Mutations in a minibinder against a Bowdeniella SurA N-terminal domain-containing protein

The target was the SurA N-terminal domain-containing protein from Bowdeniella.

Target sequence: MFSNLRRPLSALAVVALAGSTLAGCQAGQAATVAGERISETTVSVVAAELPRVTGQGASQSAALANLLIATAITTAAGENGMAMSDDDVRAALTNLKIDPADISEETLQVAKASLLNQQIAASDKKQAIGERITEILRSADVNPRYGIDPAKGTAMAPPVWLVPKTQ

Starting binder sequence: LEEIYERLENADKEELKEIIKELKRYVKERGLSQFIPVQLDSHEKILEKAKDDDDIFVLIFMIRFFLNQV

Computed backbone of the complex, before any changes:
């Protein structure tokens, strides 16, 4: 009987191939937002550097949340003719007595987005930009290990192993 | 601060005014970098000029972004 031998071998080969291809694309990736890829390494760098800008420690989740919203803000603002150069951002930080030489361009992007918010709020395009930011965040693909609501770009810190609570 | 995330979801102008006041006190007590209170000052000015639901919507996401920083 020929029917019992050909199906098992074919099915096993296909399963093995499918399992390996996506692991490489997803390995080390924290998120994709607005067509931009955010690596887990970038999240770690931003988490380490954000205290230099804010004075406050940042978790991995908070750093990713900042990057998601910052990417959405800069993308939406740029589509509407609003942008800041990296040099403009560095000048603004220097005026706030923050040394911009100690932060990466990825962390600088977070600061840029915060400054662009002021321009957005003063613009008659603020509604369109805000709607675009929401659309971009809703379409983001976020690695679930970070515990982020991608539609809102907010860090959630659920104590997963603390349910029920031990105090 | 966690409850502020929840309060923001459906905040109106009066709720945002209260939230900003609470955040300014929190930030002042923490002694964070000047990058932080400058944003709150901007949020307060935006709220004072806010006239419609679009102004409120924009301000809510700005404050949400701010909360990720503190």
């Amino acid at each position: 009987m020929f029917s019992n031998l050909r199906r098992p071998l074919s099915a096993l080969a296909v399963v093995a191939l499918a399992g390996s291809t996506l692991a490489g694309c997803q390995a080390g990736q924290a998120a994709t937002v607005a067509g931009e890829r955010i690596s887990e390494t970038t999240v770690s760098v931003v988490a380490a550097e954000l205290p230099r800008v804010t004075g406050q420690g940042a978790s991995q989740s908070a750093a990713l949340a900042n990057l998601l919203i910052a990417t959405a803000i800069t993308t939406a603002a740029g589509e509407n003719g609003m942008a800041m150069s990296d040099d403009d951002v560095r000048a603004a930080l220097t005026n706030l007595k923050i040394d911009p030489a100690d932060i990466s361009e990825e962390t600088l992007q977070v600061a840029k987005a915060s400054l662009l918010n002021q321009q957005i709020a003063a613009s008659d395009k603020k509604q369109a930009i805000g709607e675009r930011i929401t659309e971009i965040l809703r379409s983001a693909d976020v690695n679930p290990r970070y515990g982020i609501d991608p539609a809102k770009g907010t860090a959630m810190a659920p104590p997963v192993w603390l349910v029920p609570k031990t105090q | 601060l966690e409850e502020i995330y929840e309060r923001l979801e459906n905040a109106d102008k009066e709720e945002l005014k209260e939230i900003i006041k609470e955040l300014k006190r929190y930030v002042k007590e923490r002694g964070l970098s000047q990058f932080i209170p400058v944003q709150l000052d901007s949020h307060e000015k935006i709220l004072e000029k806010a006239k419609d639901d679009d102004d409120i919507f924009v301000l809510i996401f700005m404050i949400r972004f701010f909360l990720n920083q503190v």

All structures and binding effects described here were predicted by computation, and none was measured.

1. The first variant combined V38S and I46D in the binder's third helix with N68F and V70A near its C-terminus, and scored far below the starting design, the initial baseline. Originally, binder Ile46 lay against target Ala121, while Asn68 and Val70 made backbone hydrogen bonds to target Asn66 and Gln56. The variant could not be placed reliably on the target, so its contacts offered no explanation.

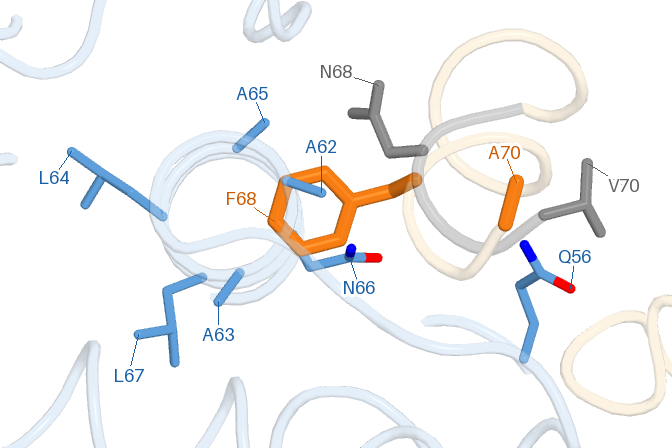
N68F and V70A overlaid on the earlier pose near target Gln56, Ala65 and Asn66, with old side chains gray, new ones orange and target residues blue. These views use one predicted model apiece and draw its polar contacts as dashes; the text counts only contacts that most of the models share.

2. V58F, in the binder's fourth helix, was expected to enhance affinity greatly. Valine had touched only target Lys126, whereas phenylalanine also reached Asn117, Ile120, Ala121 and Gly130. The larger ring probably buried surface that valine had left uncovered, outweighing losses that included the salt bridge from binder Glu9 to target Lys152. This variant became the baseline.

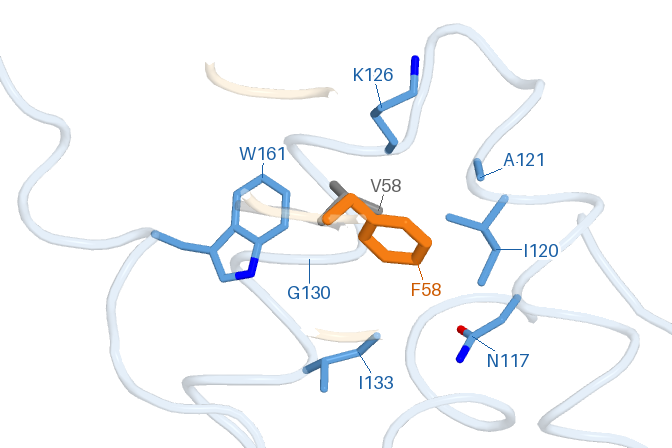
V58F among target Asn117, Ile120, Ala121, Lys126 and Gly130.

3. I46L in the third helix, together with D55E, N68V and Q69E in the fourth, scored far below the new baseline. Binder Asp55 had formed a salt bridge with target Lys126, and binder Gln69 a hydrogen bond with target Ser114. No dependable model of the complex emerged, leaving the fate of these bonds and the responsible mutation unknown.

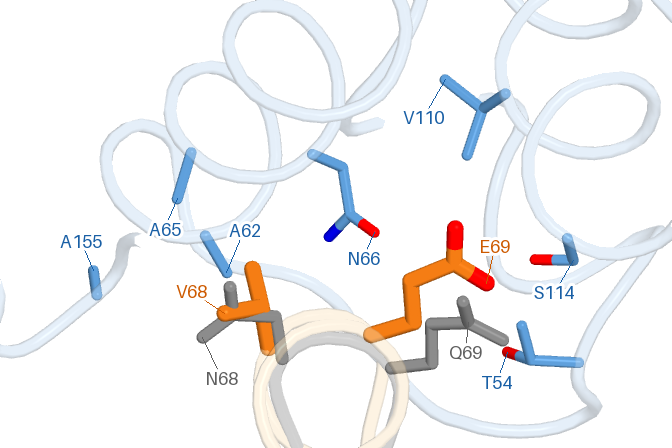
N68V and Q69E overlaid on the earlier pose near target Ala65, Asn66 and Ser114.

4. Pairing I46Y with N68P was expected to reduce affinity sharply. Binder Tyr46 kept the contact with target Ala121 and added a hydrogen bond to Lys126, while binder Pro68 met target Ala65 and Ile69. However, the binder moved, and its Phe58 lost target Asn117. Proline lacks the amide hydrogen that a helix uses and may have distorted the fourth helix, though the bulk of tyrosine could also have been responsible.

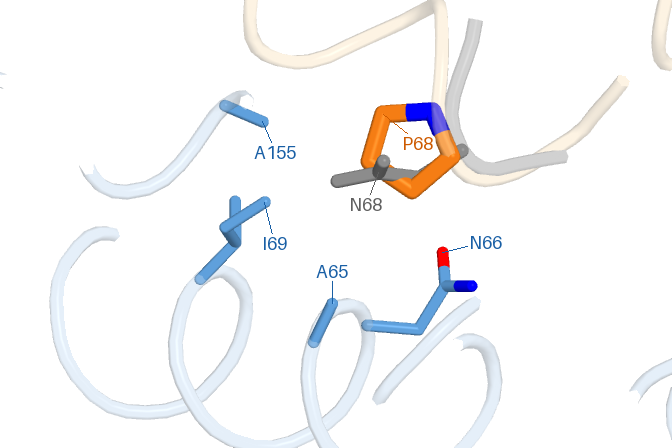
N68P beside target Ala65, Asn66, Ile69 and Ala155.

5. A variant with S33P in the loop before the third helix, F35I and S42A within that helix, and F57Y in the fourth scored far below the baseline. Proline removed the hydrogen bonds from binder Ser33 to the backbone of target Val53 and Thr54. Binder Ile35 gained target Ile98 but missed Leu93, Ala111 and Ser114, which phenylalanine had reached. Either loss could have mattered; contacts at binder positions 42 and 57 were unchanged.

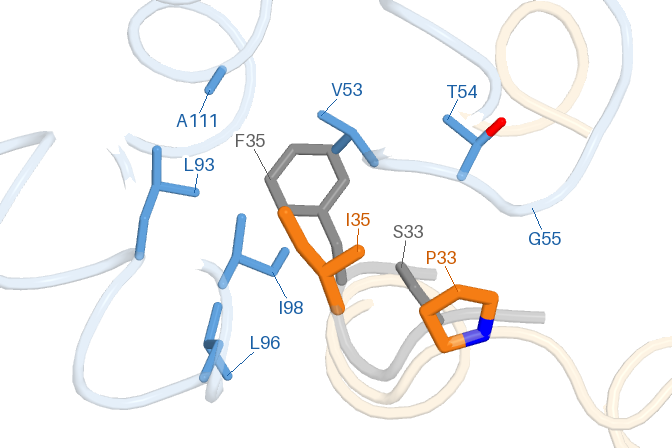
F35I and S33P with target Val53, Thr54, Leu93, Leu96 and Ala111.

6. On its own, I46F was expected to reduce affinity greatly. The ring retained target Ala121 and reached Lys126, but binder Phe58 lost target Asn117 and Lys126, and binder Met62 switched from target Gln118 to Ala121. A large side chain here apparently crowded its neighbours, so that the added contact came at the expense of more useful ones.

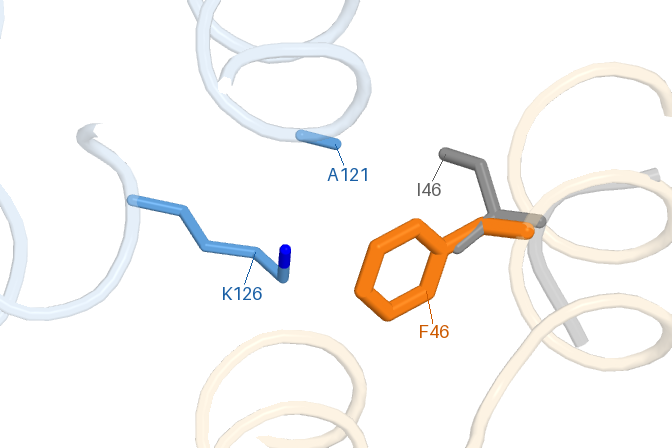
I46F next to target Ala121 and Lys126.

7. D54E and N68Q, each lengthening a fourth-helix side chain by one methylene group, together scored above the baseline. Binder Glu54 touched target Lys126 as well as Gln127. Binder Gln68 kept the backbone hydrogen bond to target Asn66 and added contact with Ala65. Longer reach with the same polar groups plausibly helped, although the two contributions could not be separated. Both mutations were carried forward.

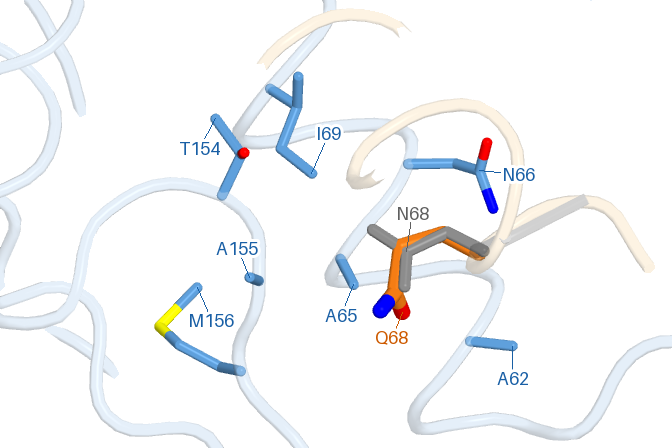
N68Q near target Ala65, Asn66 and Ile69.

8. With I46A in the third helix, the design scored below the baseline. Alanine no longer made lasting contact with target Ala121, and binder Met62 again exchanged target Gln118 for Ala121. Taken with I46F, this suggested a position with a preferred size, where isoleucine reached the target without crowding nearby side chains.

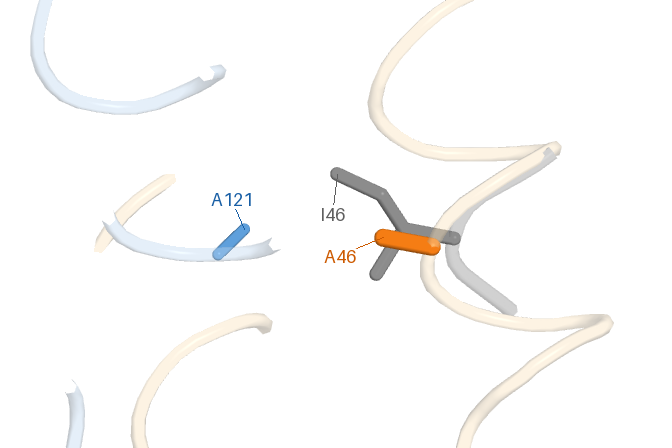
I46A opposite target Ala121.

9. Y5W in the first helix and F35I in the third were jointly expected to reduce affinity by a wide margin. Binder Trp5 met target Ala157, Pro158 and Pro159, where tyrosine had only grazed Met156. Binder Ile35 gained a backbone hydrogen bond to target Val53 but lost Leu93 and Ser114, and binder Ser33 lost its hydrogen bonds to the target backbone. Disruption around position 35 probably outweighed any benefit from tryptophan.

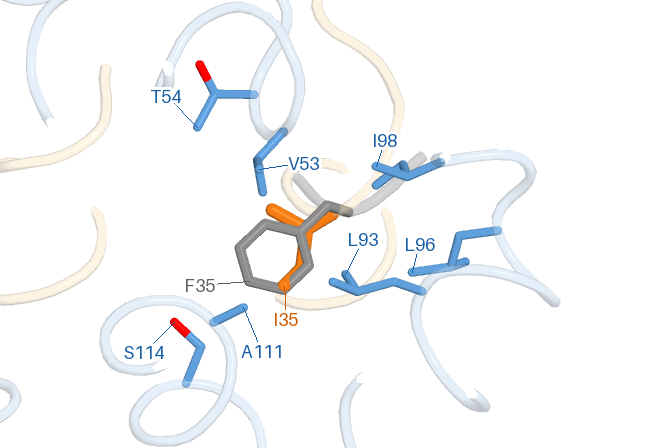
F35I among target Val53, Leu93, Leu96, Ala111 and Ser114.

10. The combination of R30W in the second helix, L32R in the following loop, and F61I and F65H in the fourth helix scored below the baseline. Binder Trp30 traded a hydrogen bond to target Gln56 for one to the Thr54 backbone, and binder Arg32 lost leucine's contact with Gln56. Binder Ile61 left target Ile69, Ile73 and Ile133 for Gly130, while His65 kept most of phenylalanine's contacts and hydrogen-bonded to target Asn117. The new bonds may not have offset the lost packing and weakened hydrogen bonding at binder Ser33.

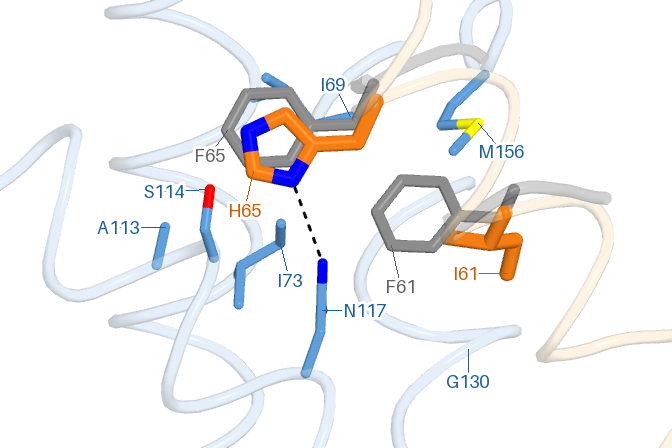
F65H and F61I with target Ile69, Ile73, Asn117 and Gly130.

11. Introducing L32Q, I46F, E54A and V70I gave a variant that scored far below the baseline. Binder Gln32 and Ile70 gave up, respectively, the packing and the backbone hydrogen bond with target Gln56, and binder Ala54 only brushed target Gln127. Phe46 once more extended to target Lys126. Since I46F had been costly alone, it probably contributed, though the other losses could have added to the effect.

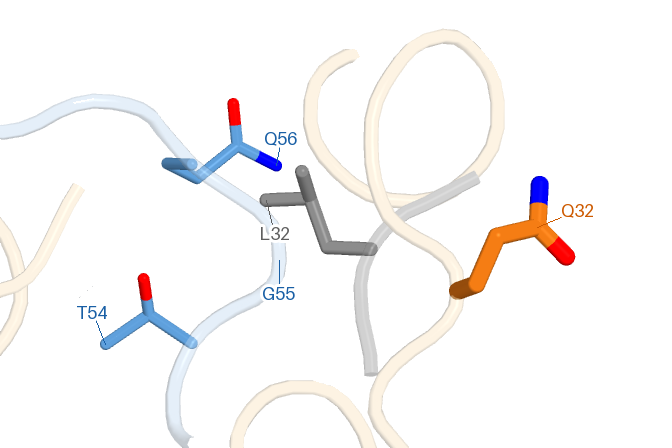
L32Q beside target Thr54, Gly55 and Gln56.

12. F58V and Q69S, both in the fourth helix, were expected to reduce affinity severely. They removed the ring that had spanned target Asn117, Ile120, Ala121, Lys126 and Gly130, and shortened the side chain that had hydrogen-bonded to target Ser114. The bound arrangement was too uncertain to interpret. The result agreed with the earlier benefit of Phe58 but did not isolate the role of Gln69.

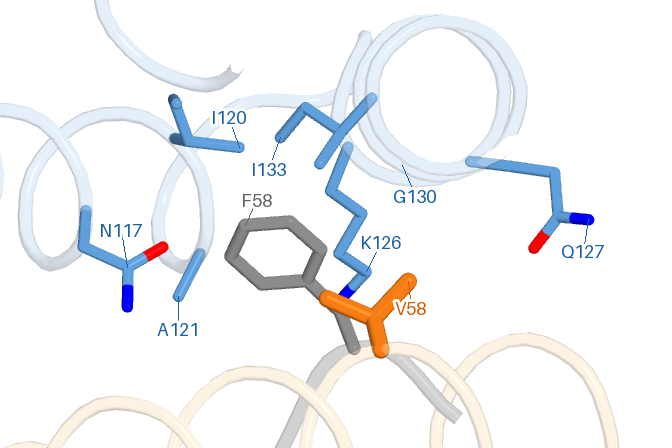
F58V with target Asn117, Ile120, Ala121 and Lys126.

13. F35Y, which added a hydroxyl to a third-helix ring, scored far below the baseline. Tyrosine retained target Val53, Ala111 and Ser114 and gained Thr54, but lost Leu93 and Leu96. This largely nonpolar pocket probably accommodated the hydroxyl poorly, displacing the ring from the leucines. A new hydrogen bond from binder Gln39 to target Ser114 did not compensate.

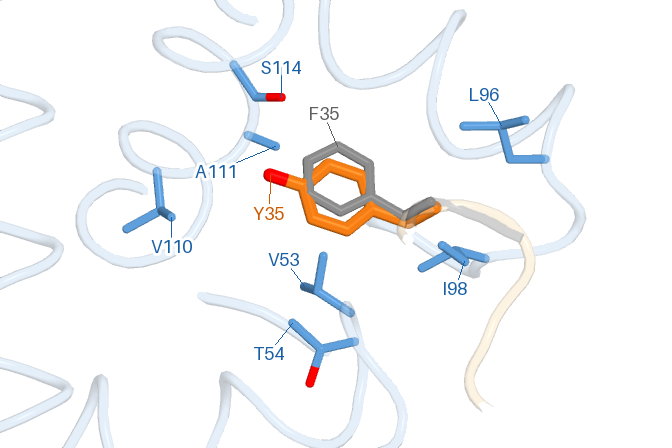
F35Y among target Val53, Thr54, Leu96, Ala111 and Ser114.

14. Q34R, at the start of the third helix, left predicted affinity essentially unchanged. Arginine kept glutamine's contact with target Leu96 and also lay against Lys97. Because arginine and lysine are both positively charged, the added contact offered no salt bridge and may have been worth little. The baseline was retained.

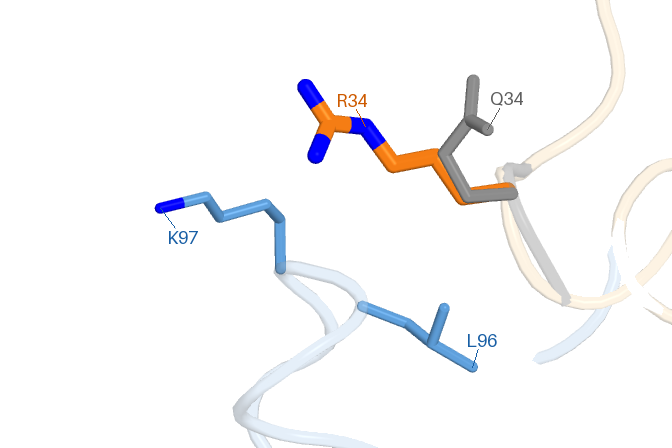
Q34R alongside target Leu96 and Lys97.

15. A variant joining E3D in the first helix to Q34R, V38A and S42A in the third scored above the baseline. Binder Arg34 again met target Leu96 and Lys97, and Ala38 rested against target Leu96, which valine had scarcely reached. Binder Ala42 kept target Gln118, while Asp3 made no persistent contact. Alanine may have stabilized the helix or allowed a closer approach, but no mutation could be credited individually. All four were carried forward, despite lost contacts between the binder's C-terminal end and target Ala65 and Gln56.

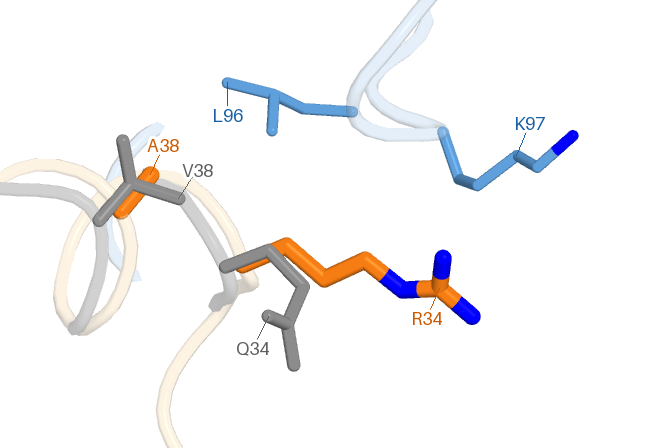
Q34R and V38A facing target Leu96 and Lys97.

16. The fourth-helix mutation F61L scored about level with the baseline. Phenylalanine had contacted target Ile69, Ile73, Ile133 and Met156, whereas leucine met only Gly130. The binder settled differently, with its Phe65 losing target Asn66, Ala113 and Ser114 and its Phe57 gaining target Gln127, Gly130 and Glu131. The new packing may have balanced the losses. The mutation was not adopted.

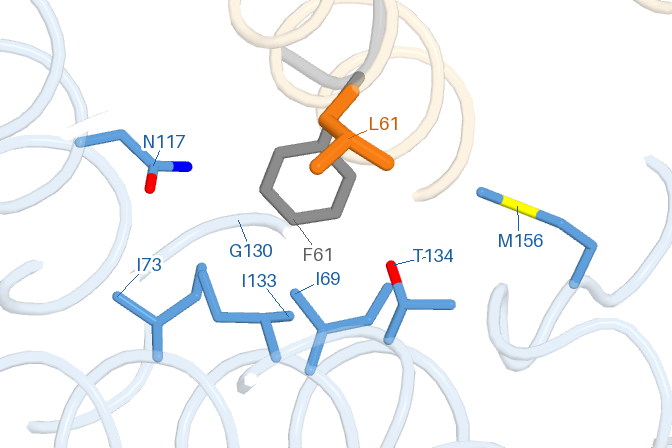
F61L with target Ile69, Ile73, Gly130, Ile133 and Met156.

17. R30N in the second helix, with F58I, F61R and F65I in the fourth, was expected to reduce affinity greatly. The mutations replaced an arginine that had hydrogen-bonded to target Gln56 and three rings along the fourth helix's binding face. No trustworthy binding geometry was obtained. Losing aromatic surface while introducing a charge opposite target isoleucines was a plausible cause that contacts could not confirm.

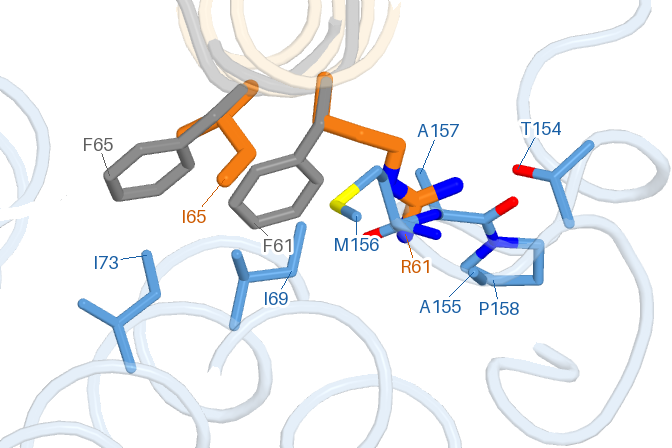
F65I and F61R overlaid on the earlier pose near target Ile69, Ile73 and Met156.

18. Together, Q39T in the third helix and F65I in the fourth scored far below the baseline. Binder Thr39 lost a marginal contact with target Ser114. Binder Ile65 kept target Ile69 and Ile73 but lost Asn66, Ala113 and Ser114, and the binder changed position. F61L had shed those same contacts without penalty, so they alone did not explain the result. The missing ring, the lack of compensation from Phe57, or two beta-branched residues in helices might have mattered.

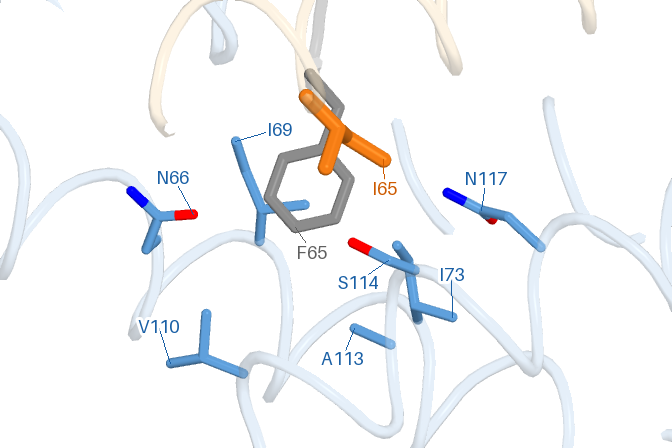
F65I among target Asn66, Ile69, Ile73, Ala113 and Ser114.

19. F35L, in the third helix, was expected to reduce affinity sharply. Leucine retained target Val53 and Ala111 but lost Leu93, Leu96 and Ser114, and binder Ser33 lost a hydrogen bond to the backbone of target Thr54. Considered with the isoleucine and tyrosine variants, this suggested that the pocket favored both the reach of a ring and a nonpolar tip.

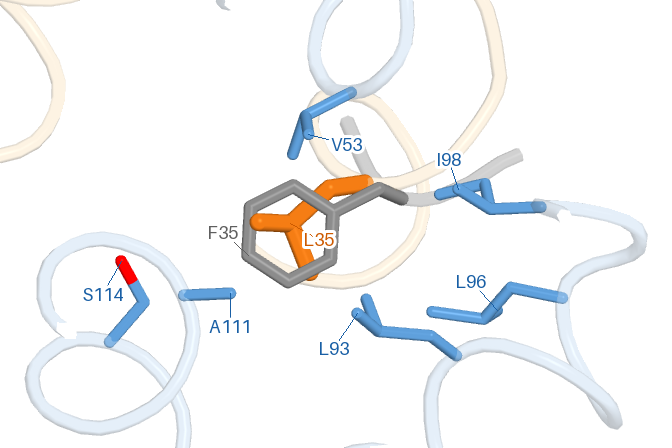
F35L with target Val53, Leu93, Leu96, Ala111 and Ser114.

The best design overall was variant 15, which carried E3D, Q34R, V38A, S42A, D54E, V58F and N68Q. It scored far above the starting design, and its interface was predicted with confidence.

Final binder sequence: LEDIYERLENADKEELKEIIKELKRYVKERGLSRFIPAQLDAHEKILEKAKDDEDIFFLIFMIRFFLQQV

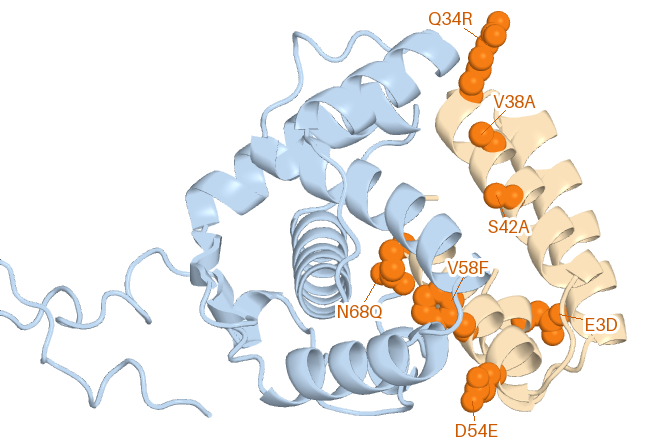
The whole final complex, with the target pale blue, the binder pale orange and side chains that differ from the start as orange spheres.

The predictions favored a binder anchored by phenylalanines at positions 35 and 58, the first in the pocket formed by target Val53, Leu93, Leu96 and Ala111, the second across target Asn117, Ile120, Ala121 and Lys126. Binder Phe65, against target Ile69 and Ile73, also appeared worth keeping, although it was never changed alone, while position 61 tolerated leucine. Binder position 46 did best with the medium-sized, nonpolar isoleucine opposite target Ala121.

Around these anchors, the favored designs kept polar links from binder Ser33 to the backbone of target Val53 and Thr54, from Arg30 to target Gln56, from Asp55 to target Lys126, and from Gln69 to target Ser114. None of these was tested in isolation, and the small alanines at binder positions 38 and 42 and the longer polar Glu54 and Gln68 were likewise supported only in combination. The predictions argued against aliphatic or hydroxyl-bearing replacements for Phe35, a smaller residue at 58, an aromatic or very small one at 46, and new contacts gained by displacing the anchoring rings.